# Fitting a nanobody to a helical face of a NIPSNAP domain

A helix rich in alanine and valine gives a binder little to grip. Its small nonpolar side chains must be covered closely, while the glutamine, lysine and serine among them still need water or hydrogen-bond partners. That was the problem at this site on a NIPSNAP domain-containing protein from Pseudomonadota, where such a helix lies beside strands bearing aromatic residues. Every structure here, and every gain, loss or tie, was estimated by computation rather than measured.

Target sequence: MFISNWIFRSAPGTQAQVLEDSQDYKRLWEKHGANECHLFTIQGGDMGCMSFIAQFDSAEAFGKTNDSIAVDPEFQALVAKTASLGGQWVRHNLARAVF

Starting nanobody: EVQLVESGGGLVQPGRSLTLSCAASGFTVSTSIMGWYRQAPGKQRELVAAIFSRGTYYADSVKGRFTISRDNAKNSIYLQMNSLRPEDTALYYCARLEMRPGFGPTLVWGQGTQVTVSS

Predicted structure:
Amino acid sequence: MFISNWIFRSAPGTQAQVLEDSQDYKRLWEKHGANECHLFTIQGGDMGCMSFIAQFDSAEAFGKTNDSIAVDPEFQALVAKTASLGGQWVRHNLARAVF
Amino acid sequence: EVQLVESGGGLVQPGRSLTLSCAASGFTVSTSIMGWYRQAPGKQRELVAAIFSRGTYYADSVKGRFTISRDNAKNSIYLQMNSLRPEDTALYYCARLEMRPGFGPTLVWGQGTQVTVSS
Repeated sequence: MFISNWIFRSAPGTQAQVLEDSQDYKRLWEKHGANECHLFTIQGGDMGCMSFIAQFDSAEAFGKTNDSIAVDPEFQALVAKTASLGGQWVRHNLARAVF
Repeated sequence: EVQLVESGGGLVQPGRSLTLSCAASGFTVSTSIMGWYRQAPGKQRELVAAIFSRGTYYADSVKGRFTISRDNAKNSIYLQMNSLRPEDTALYYCARLEMRPGFGPTLVWGQGTQVTVSS
């Protein structure tokens, strides 16, 4: 199992729109090869951030999905829309399951 | 050095047309994701139109009235705005969106050009 985890901080007053956009991110990542995606509000550590997690069978599956989604015009438009809200893409973690 | 310079804003009457231009330097528009954004007073900046390598995007509020285009020879993008309404009044920004796998999006903004639609 391999996961992609984006940690994102929304700009003030934009959280509702970011949550709405996250449903579209889930659909698009799953369309391109993610097994499932989840959005979390972070309850400790990176306070005030959200975590979007996409799960894959392997690092290869992530790599293929990441390349495929990057050129999808619908995904590009969604990213352009979210970027205008002024939030911060704080960190991207890639992790492999040990067990 | 990346620069974006918008022009073509102004005061126009409702129902009229206006063309915005964005001249780019420091990169090639033909291989870039480019967009027009707008910000009305007291509102959040919103994406109005974007142009990709093989497609375009339009916000629902402007579909059928606005057209984004690219002129590779002039390294520029344009926004043709027809049937202008008072609610189109905003500061309009040209922007370059850079998307890299594994990195967050990066935006470069122009200074903006004011469009005012009023009687």

Residues are numbered sequentially along each chain, without an antibody numbering scheme. In the starting model, the nanobody's framework and its three binding loops (CDR1, CDR2 and CDR3) met the target helix around Gln76 to Ser84, and CDR3 also reached the target's strand residues Trp89 and His92. Each design was made from the best design so far and compared with it.

## CDR1 and CDR2 along the helix

S53T added a methyl group to a CDR2 serine that had no steady contact with the target. The design came out level in the prediction and was not kept. Thr53 found no partner either, which may explain the tie, although the binder's neighboring Phe52 now touched target Pro73.

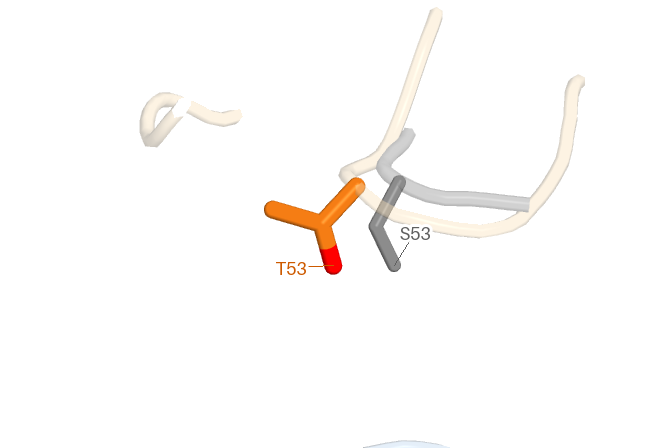
S53T, with the old side chain gray and the new one orange; target residues, blue in close-ups, are too distant to be drawn here. These views use one predicted model apiece and draw its polar contacts as dashes; the text follows the consensus of the predictions, so the two can differ.

Y57L replaced the CDR2 tyrosine that rested on target Ala77 with a branched aliphatic residue. This was a predicted loss, and Tyr57 stayed. The nanobody could no longer be placed reliably on the target. A broad ring may cover a small alanine in a way that leucine cannot.

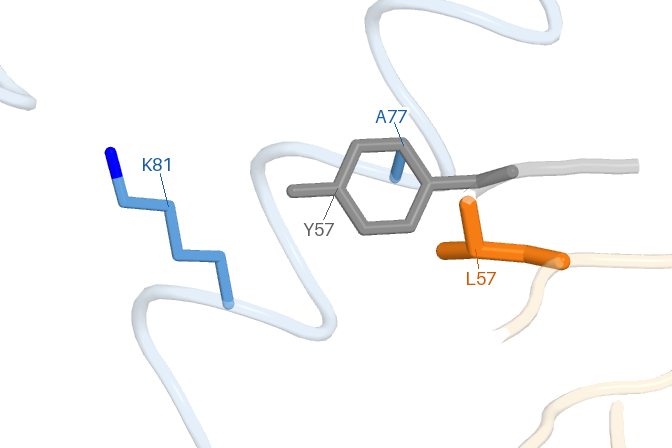
Y57L beside target Ala77 and Lys81.

In CDR1, I33F put an aromatic ring where isoleucine had leaned against target Gln76. The design came out behind and was dropped. Its binding geometry was uncertain, so crowding of the helix by the larger ring is only a possible explanation.

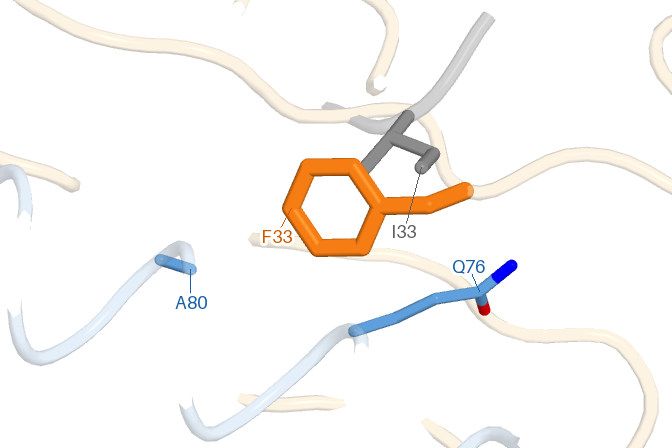
I33F with target Gln76 and Ala80.

## CDR3 and CDR2, from strand to helix

G102T gave a side chain to the CDR3 glycine whose backbone hydrogen-bonded to target His92. The prediction showed neither gain nor loss, and glycine was retained. Thr102 lacked that bond and only grazed target Trp6, suggesting that the bond was not essential.

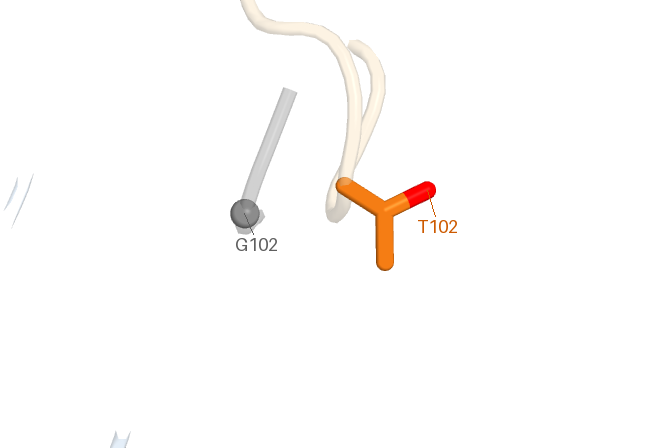
G102T, with the old binder laid onto the new pose and no target residue near enough to draw.

Y57L+G102Q changed both the tyrosine over target Ala77 and the glycine bonded to target His92. The pair fell behind in the prediction and was set aside. No dependable model of the complex emerged. Since Y57L had already lost on its own, it could account for the result without any harm from Gln102.

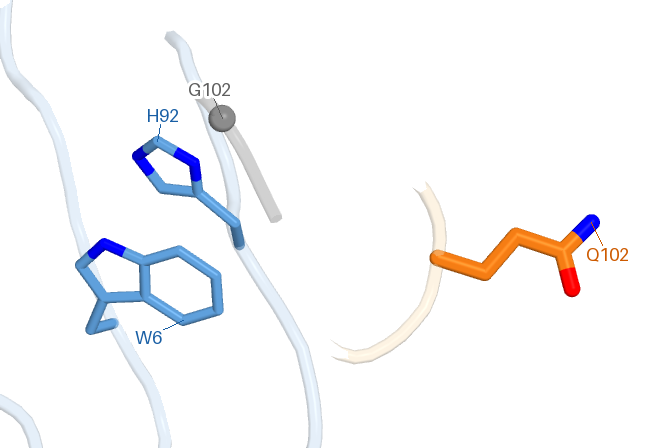
G102Q near target Trp6 and His92, with the variant laid onto the earlier design's pose.

M99V shortened a CDR3 methionine that lay across target Ala70, Phe75, Gln76 and Val79. The result was a predicted tie, so Met99 remained. Val99 made no steady contact, and the binder's Leu97 lost touch with target Ala80. The contacts do not explain why giving up this packing cost so little.

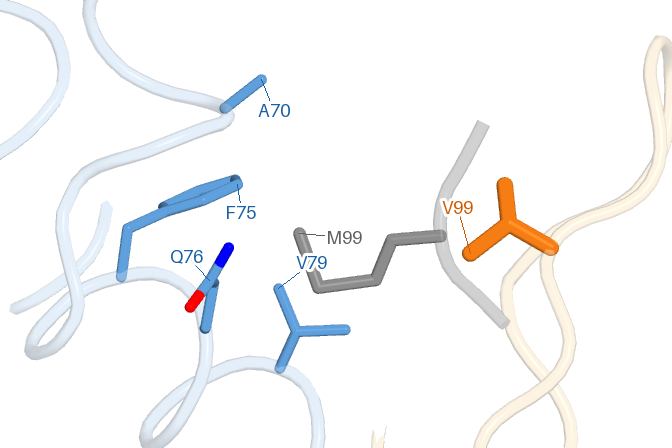
M99V with target Ala70, Phe75, Gln76 and Val79.

G104D introduced a negative charge at a CDR3 glycine that only brushed target Trp6 and Trp89. The prediction hardly moved, and the substitution was not adopted. Asp104 lay against Trp89, but any benefit may have been offset by the cost of holding a carboxylate near a largely nonpolar ring.

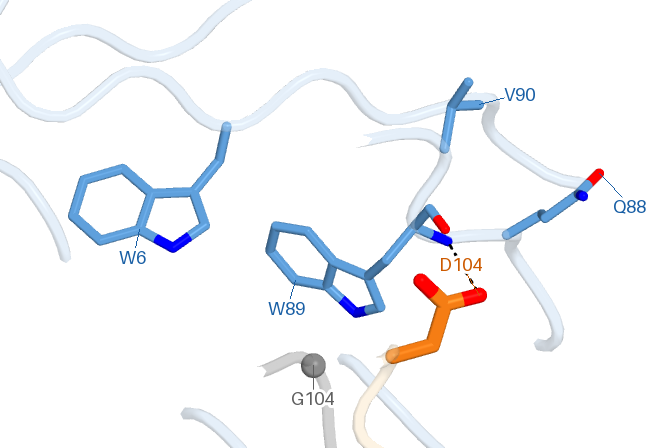
G104D among target Trp6, Gln88, Trp89 and Val90.

M99W put a bulky indole in place of the methionine spanning target Ala70, Phay75, Gln76 and Val79. This design finished even with the best design so far and did not replace it. Trp99 kept the contacts with Phe75 and Val79, while the binder's Phe52 reached target Pro73. With both valine and tryptophan tolerated, position 99 appeared to have no strict size requirement.

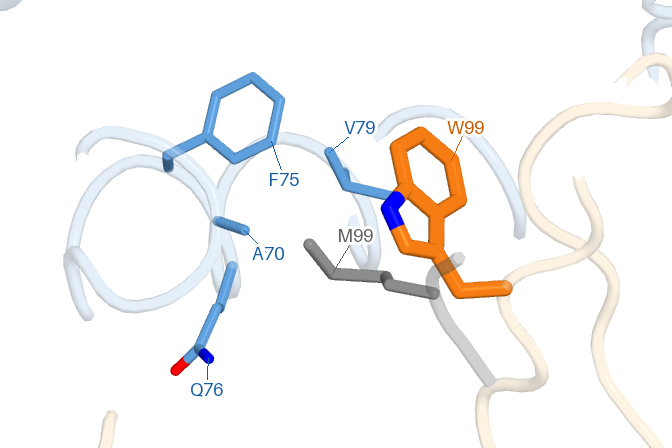
M99W with target Ala70, Phe75, Gln76 and Val79.

## The helix face and the neighboring tryptophans

F52Y+G104I added a hydroxyl to the CDR2 ring lying on target Gln76 and Ala77, and a branched side chain to the glycine near target Trp6 and Trp89. A predicted loss followed, and neither was kept. The complex was too uncertain to read. The hydroxyl may have crowded the helix, or isoleucine may have restricted the CDR3 backbone, but the two effects could not be separated.

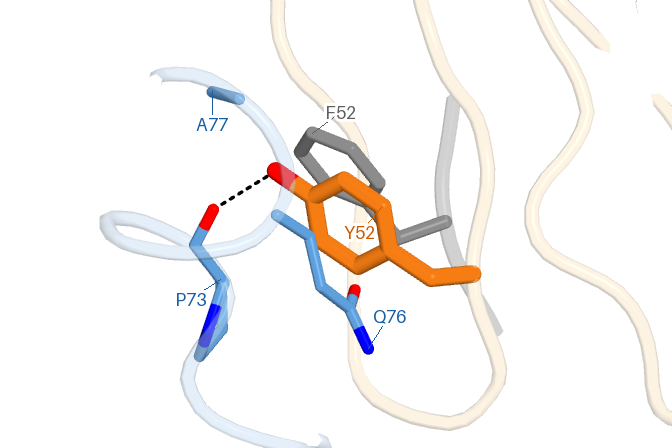
F52Y beside target Pro73, Gln76 and Ala77.

G104E placed a longer acid at the same glycine on the fringe of target Trp6 and Trp89. It made no appreciable predicted difference, and Gly104 stayed. Glu104 settled against Trp89, and the binder's Phe52 again met target Pro73. As with aspartate, contact between an acid and this tryptophan seemed to offer no net benefit.

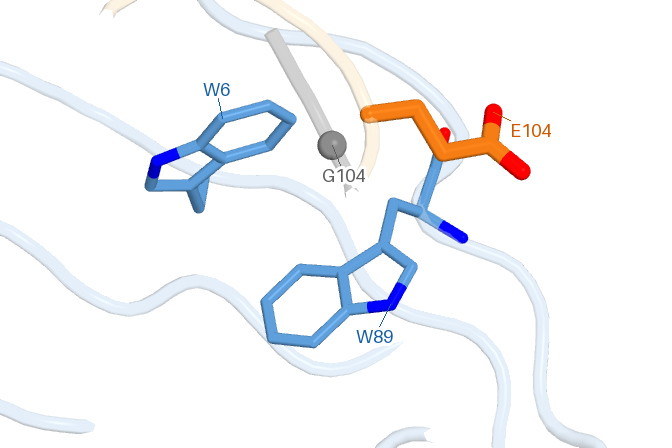
G104E with target Trp6 and Trp89.

F103H+L107F altered two CDR3 residues: a phenylalanine in glancing contact with target Trp6 and a leucine covering target Ala83. The design came out behind and was discarded. It had no trustworthy bound arrangement. A rigid ring at 107 might fit poorly against the helix, though the more polar His103 could equally have been responsible.

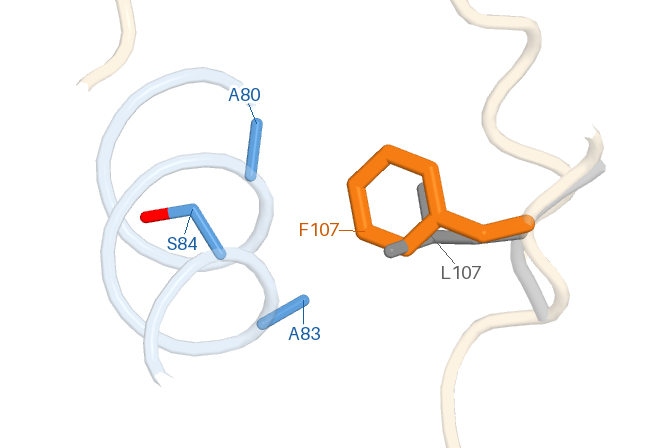
L107F near target Ala80, Ala83 and Ser84.

Y57F+M99V removed the hydroxyl from the tyrosine on target Ala77 and shortened the methionine on target Ala70, Phe75, Gln76 and Val79. Together they gave a predicted loss and were not carried forward. The nanobody's placement was unresolved. M99V alone had been neutral, which points to Y57F or to the combination. Tyrosine's hydroxyl, which leucine also lacks, may therefore matter as well as its ring.

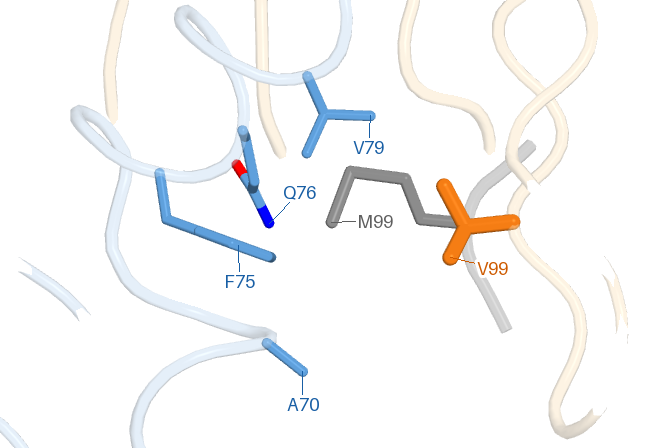
M99V, from the paired design, with target Ala70, Phe75, Gln76 and Val79.

I33V+L97N trimmed the CDR1 isoleucine beside target Gln76 and put an amide in place of the CDR3 leucine covering target Val79 and Ala80. The prediction put this design behind, leaving the starting sequence in place. No reliable contacts could be assigned. Burying a polar amide against valine and alanine is usually costly, although Val33 may have contributed too.

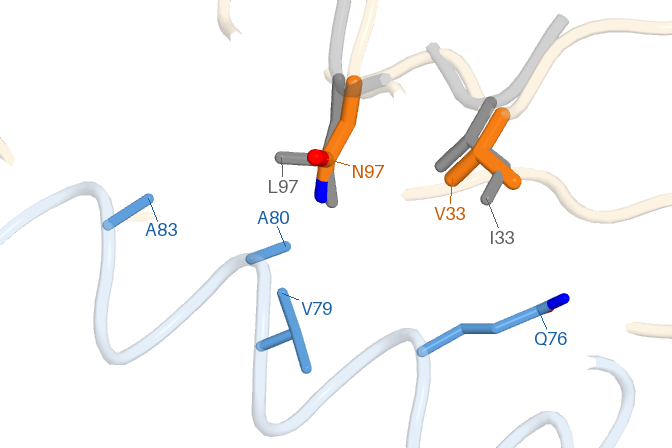
I33V+L97N with target Gln76, Val79, Ala80 and Ala83.

## CDR2 at the start of the helix, and the CDR3 tip

F52L+G102D exchanged the ring on target Gln76 and Ala77 for leucine, and the glycine bonded to target His92 for aspartate. This design came out far ahead in the prediction and became the best design so far, with both substitutions carried forward.

Leu52 fitted against target Pro73, Gln76 and Ala77. The binder's Ser53 now hydrogen-bonded to Gln76 through both its backbone and its side chain, and its Tyr57 gained contact with target Lys81. Asp102 had no steady partner. A smaller residue at 52 plausibly let CDR2 sit closer to the helix, but neither substitution was tried alone, so the gain belongs to the pair.

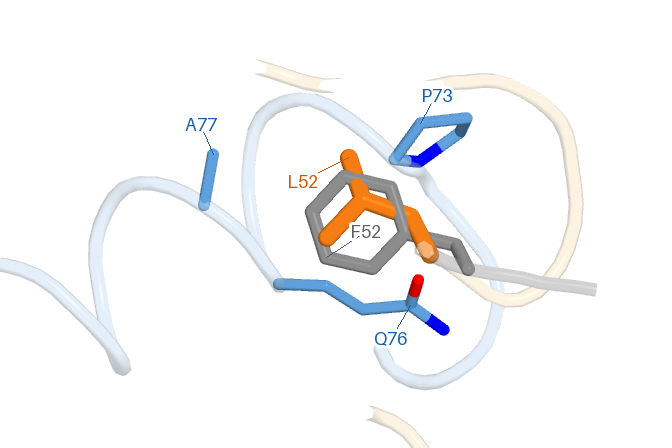
F52L beside target Pro73, Gln76 and Ala77.

On this new background, Y57R put a positive charge in place of the tyrosine spanning target Ala77 and Lys81. The predicted loss was large, and tyrosine was kept. The model gave no settled orientation for the nanobody. Repulsion from Lys81 is possible, but the losses in designs carrying leucine or phenylalanine here suggest a broader preference for tyrosine itself.

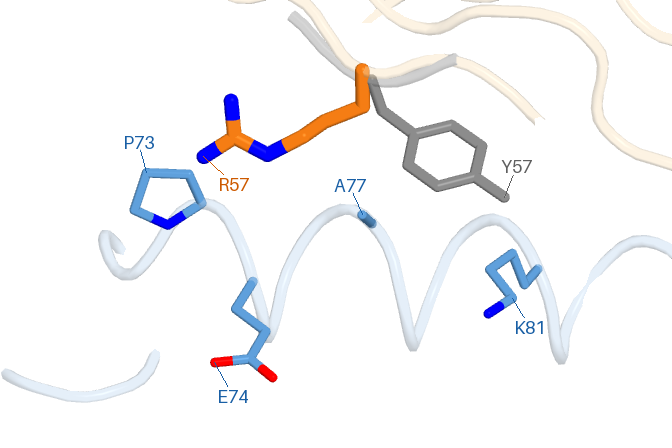
Y57R near target Pro73, Glu74, Ala77 and Lys81, with the variant laid onto the earlier design's pose.

L52I+S53R changed the leucine touching target Pro73, Gln76 and Ala77, along with the serine that hydrogen-bonded to Gln76 and to the backbone of target Val71. The design fell far behind and was dropped. Its interface could not be modelled with confidence. Arginine probably could not reproduce serine's short-range bonds, and isoleucine's branching near the backbone may also have disturbed the fit.

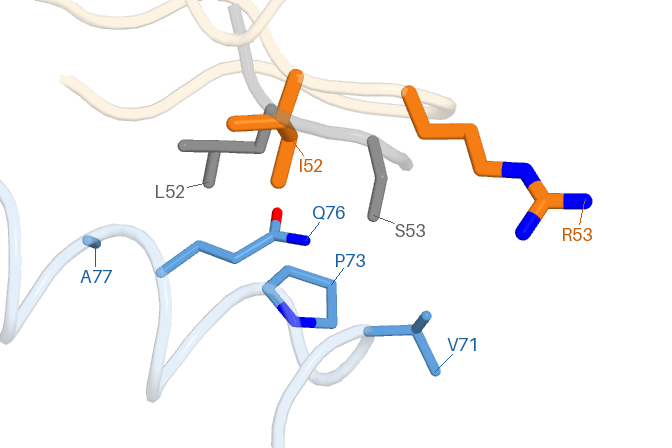
L52I+S53R near target Val71, Pro73, Gln76 and Ala77, with the variant laid onto the earlier design's pose.

## The base of CDR3

L97R+P101F placed arginine at the leucine over target Val79 and Ala80, and phenylalanine at a CDR3 proline with no steady target contact. The outcome was a large predicted loss, so both original residues stayed. No convincing complex was obtained. A charge would be poorly accommodated on that nonpolar patch, and removing proline could also have loosened the loop.

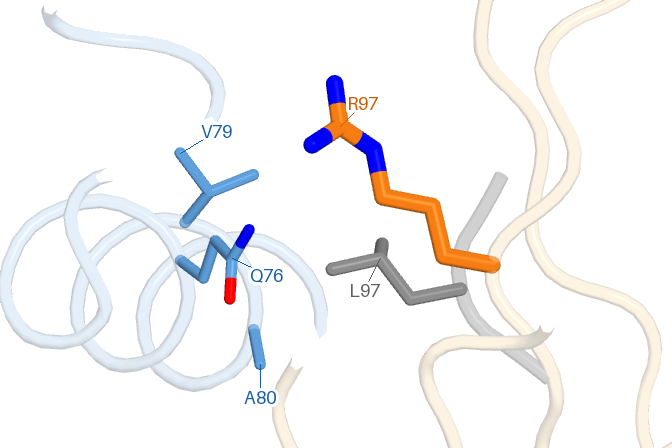
L97R near target Gln76, Val79 and Ala80, with the variant laid onto the earlier design's pose.

L107M swapped the leucine on target Ala83 for an unbranched, more flexible side chain. It brought a predicted gain and became part of the best design so far. Met107 still covered Ala83, while the binder's framework Tyr37 gained packing against target Ala80. Methionine may have adapted to the shallow surface more easily than leucine or phenylalanine, allowing the framework to settle closer.

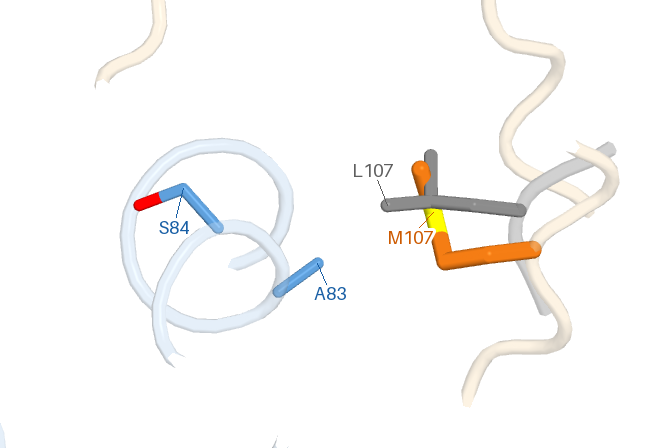
L107M with target Ala83 and Ser84.

L97W+G104D enlarged the leucine on target Val79 and Ala80 and added an acid at the glycine that skimmed target Trp6. The pair came out far behind in the prediction and was not kept. Trp97 touched Ala80 but not Val79, and Asp104 met target Trp89. Elsewhere, the binder's Leu47, Leu52 and Pro105 lost their contacts with target Ala80, Ala77 and Trp89, respectively. G104D had been neutral on the starting sequence, so the likelier cause was the bulky Trp97 wedging the surfaces apart.

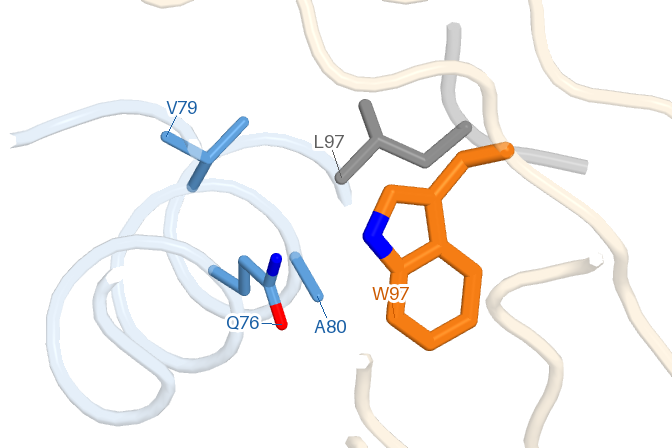
L97W with target Gln76, Val79 and Ala80.

## The whole interface

The best design overall carried F52L+G102D+L107M. It came out far ahead of the starting nanobody in the prediction, and its interface was modelled with moderate confidence.

Final nanobody: EVQLVESGGGLVQPGRSLTLSCAASGFTVSTSIMGWYRQAPGKQRELVAAILSRGTYYADSVKGRFTISRDNAKNSIYLQMNSLRPEDTALYYCARLEMRPDFGPTMVWGQGTQVTVSS

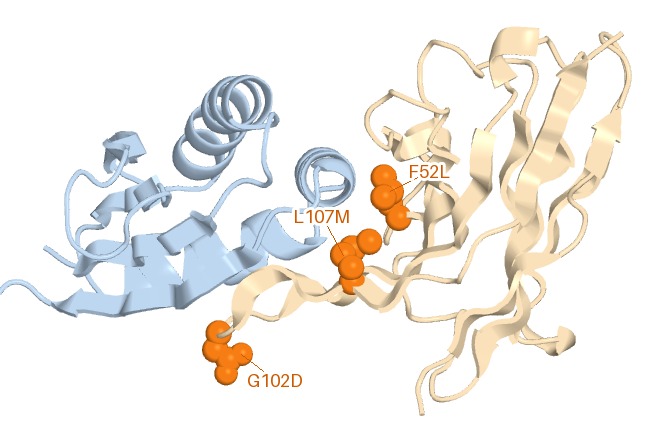
The final complex, with the target pale blue, the binder pale orange and the side chains that differ from the start as orange spheres.

The predictions favored medium-sized nonpolar side chains along the target helix: the binder's Leu52 against Pro73, Gln76 and Ala77, Ile33 against Gln76, Leu97 over Val79 and Ala80, and Met107 on Ala83. In CDR2 they also favored a small polar residue, Ser53, bonding to target Gln76 and the Val71 backbone, and a tyrosine at 57 across target Ala77 and Lys81. Asp102 accompanied Leu52, but its own contribution remained unknown.

The binder's framework Tyr37, Arg45 and Leu47 held the helix around target Ala80, Lys81 and Ser84, and its Pro105 bridged target Val79 and Trp89, although none of these was varied. The backbone of the binder's Pro101 bonded to target His92. Single substitutions at binder positions 99, 102 and 104 were tolerated without gain, so an added contact was not enough to signal a better design.

The predictions argued against replacing the binder's Tyr57 or putting a ring at position 33. On the less certain evidence of paired substitutions, they also disfavored polar, charged or very bulky residues at 97, arginine at 53, tyrosine or isoleucine at 52, and phenylalanine at 107. Overall, they favored a close fit to this shallow helix, made with moderately sized nonpolar side chains and short polar groups that can reach target Gln76.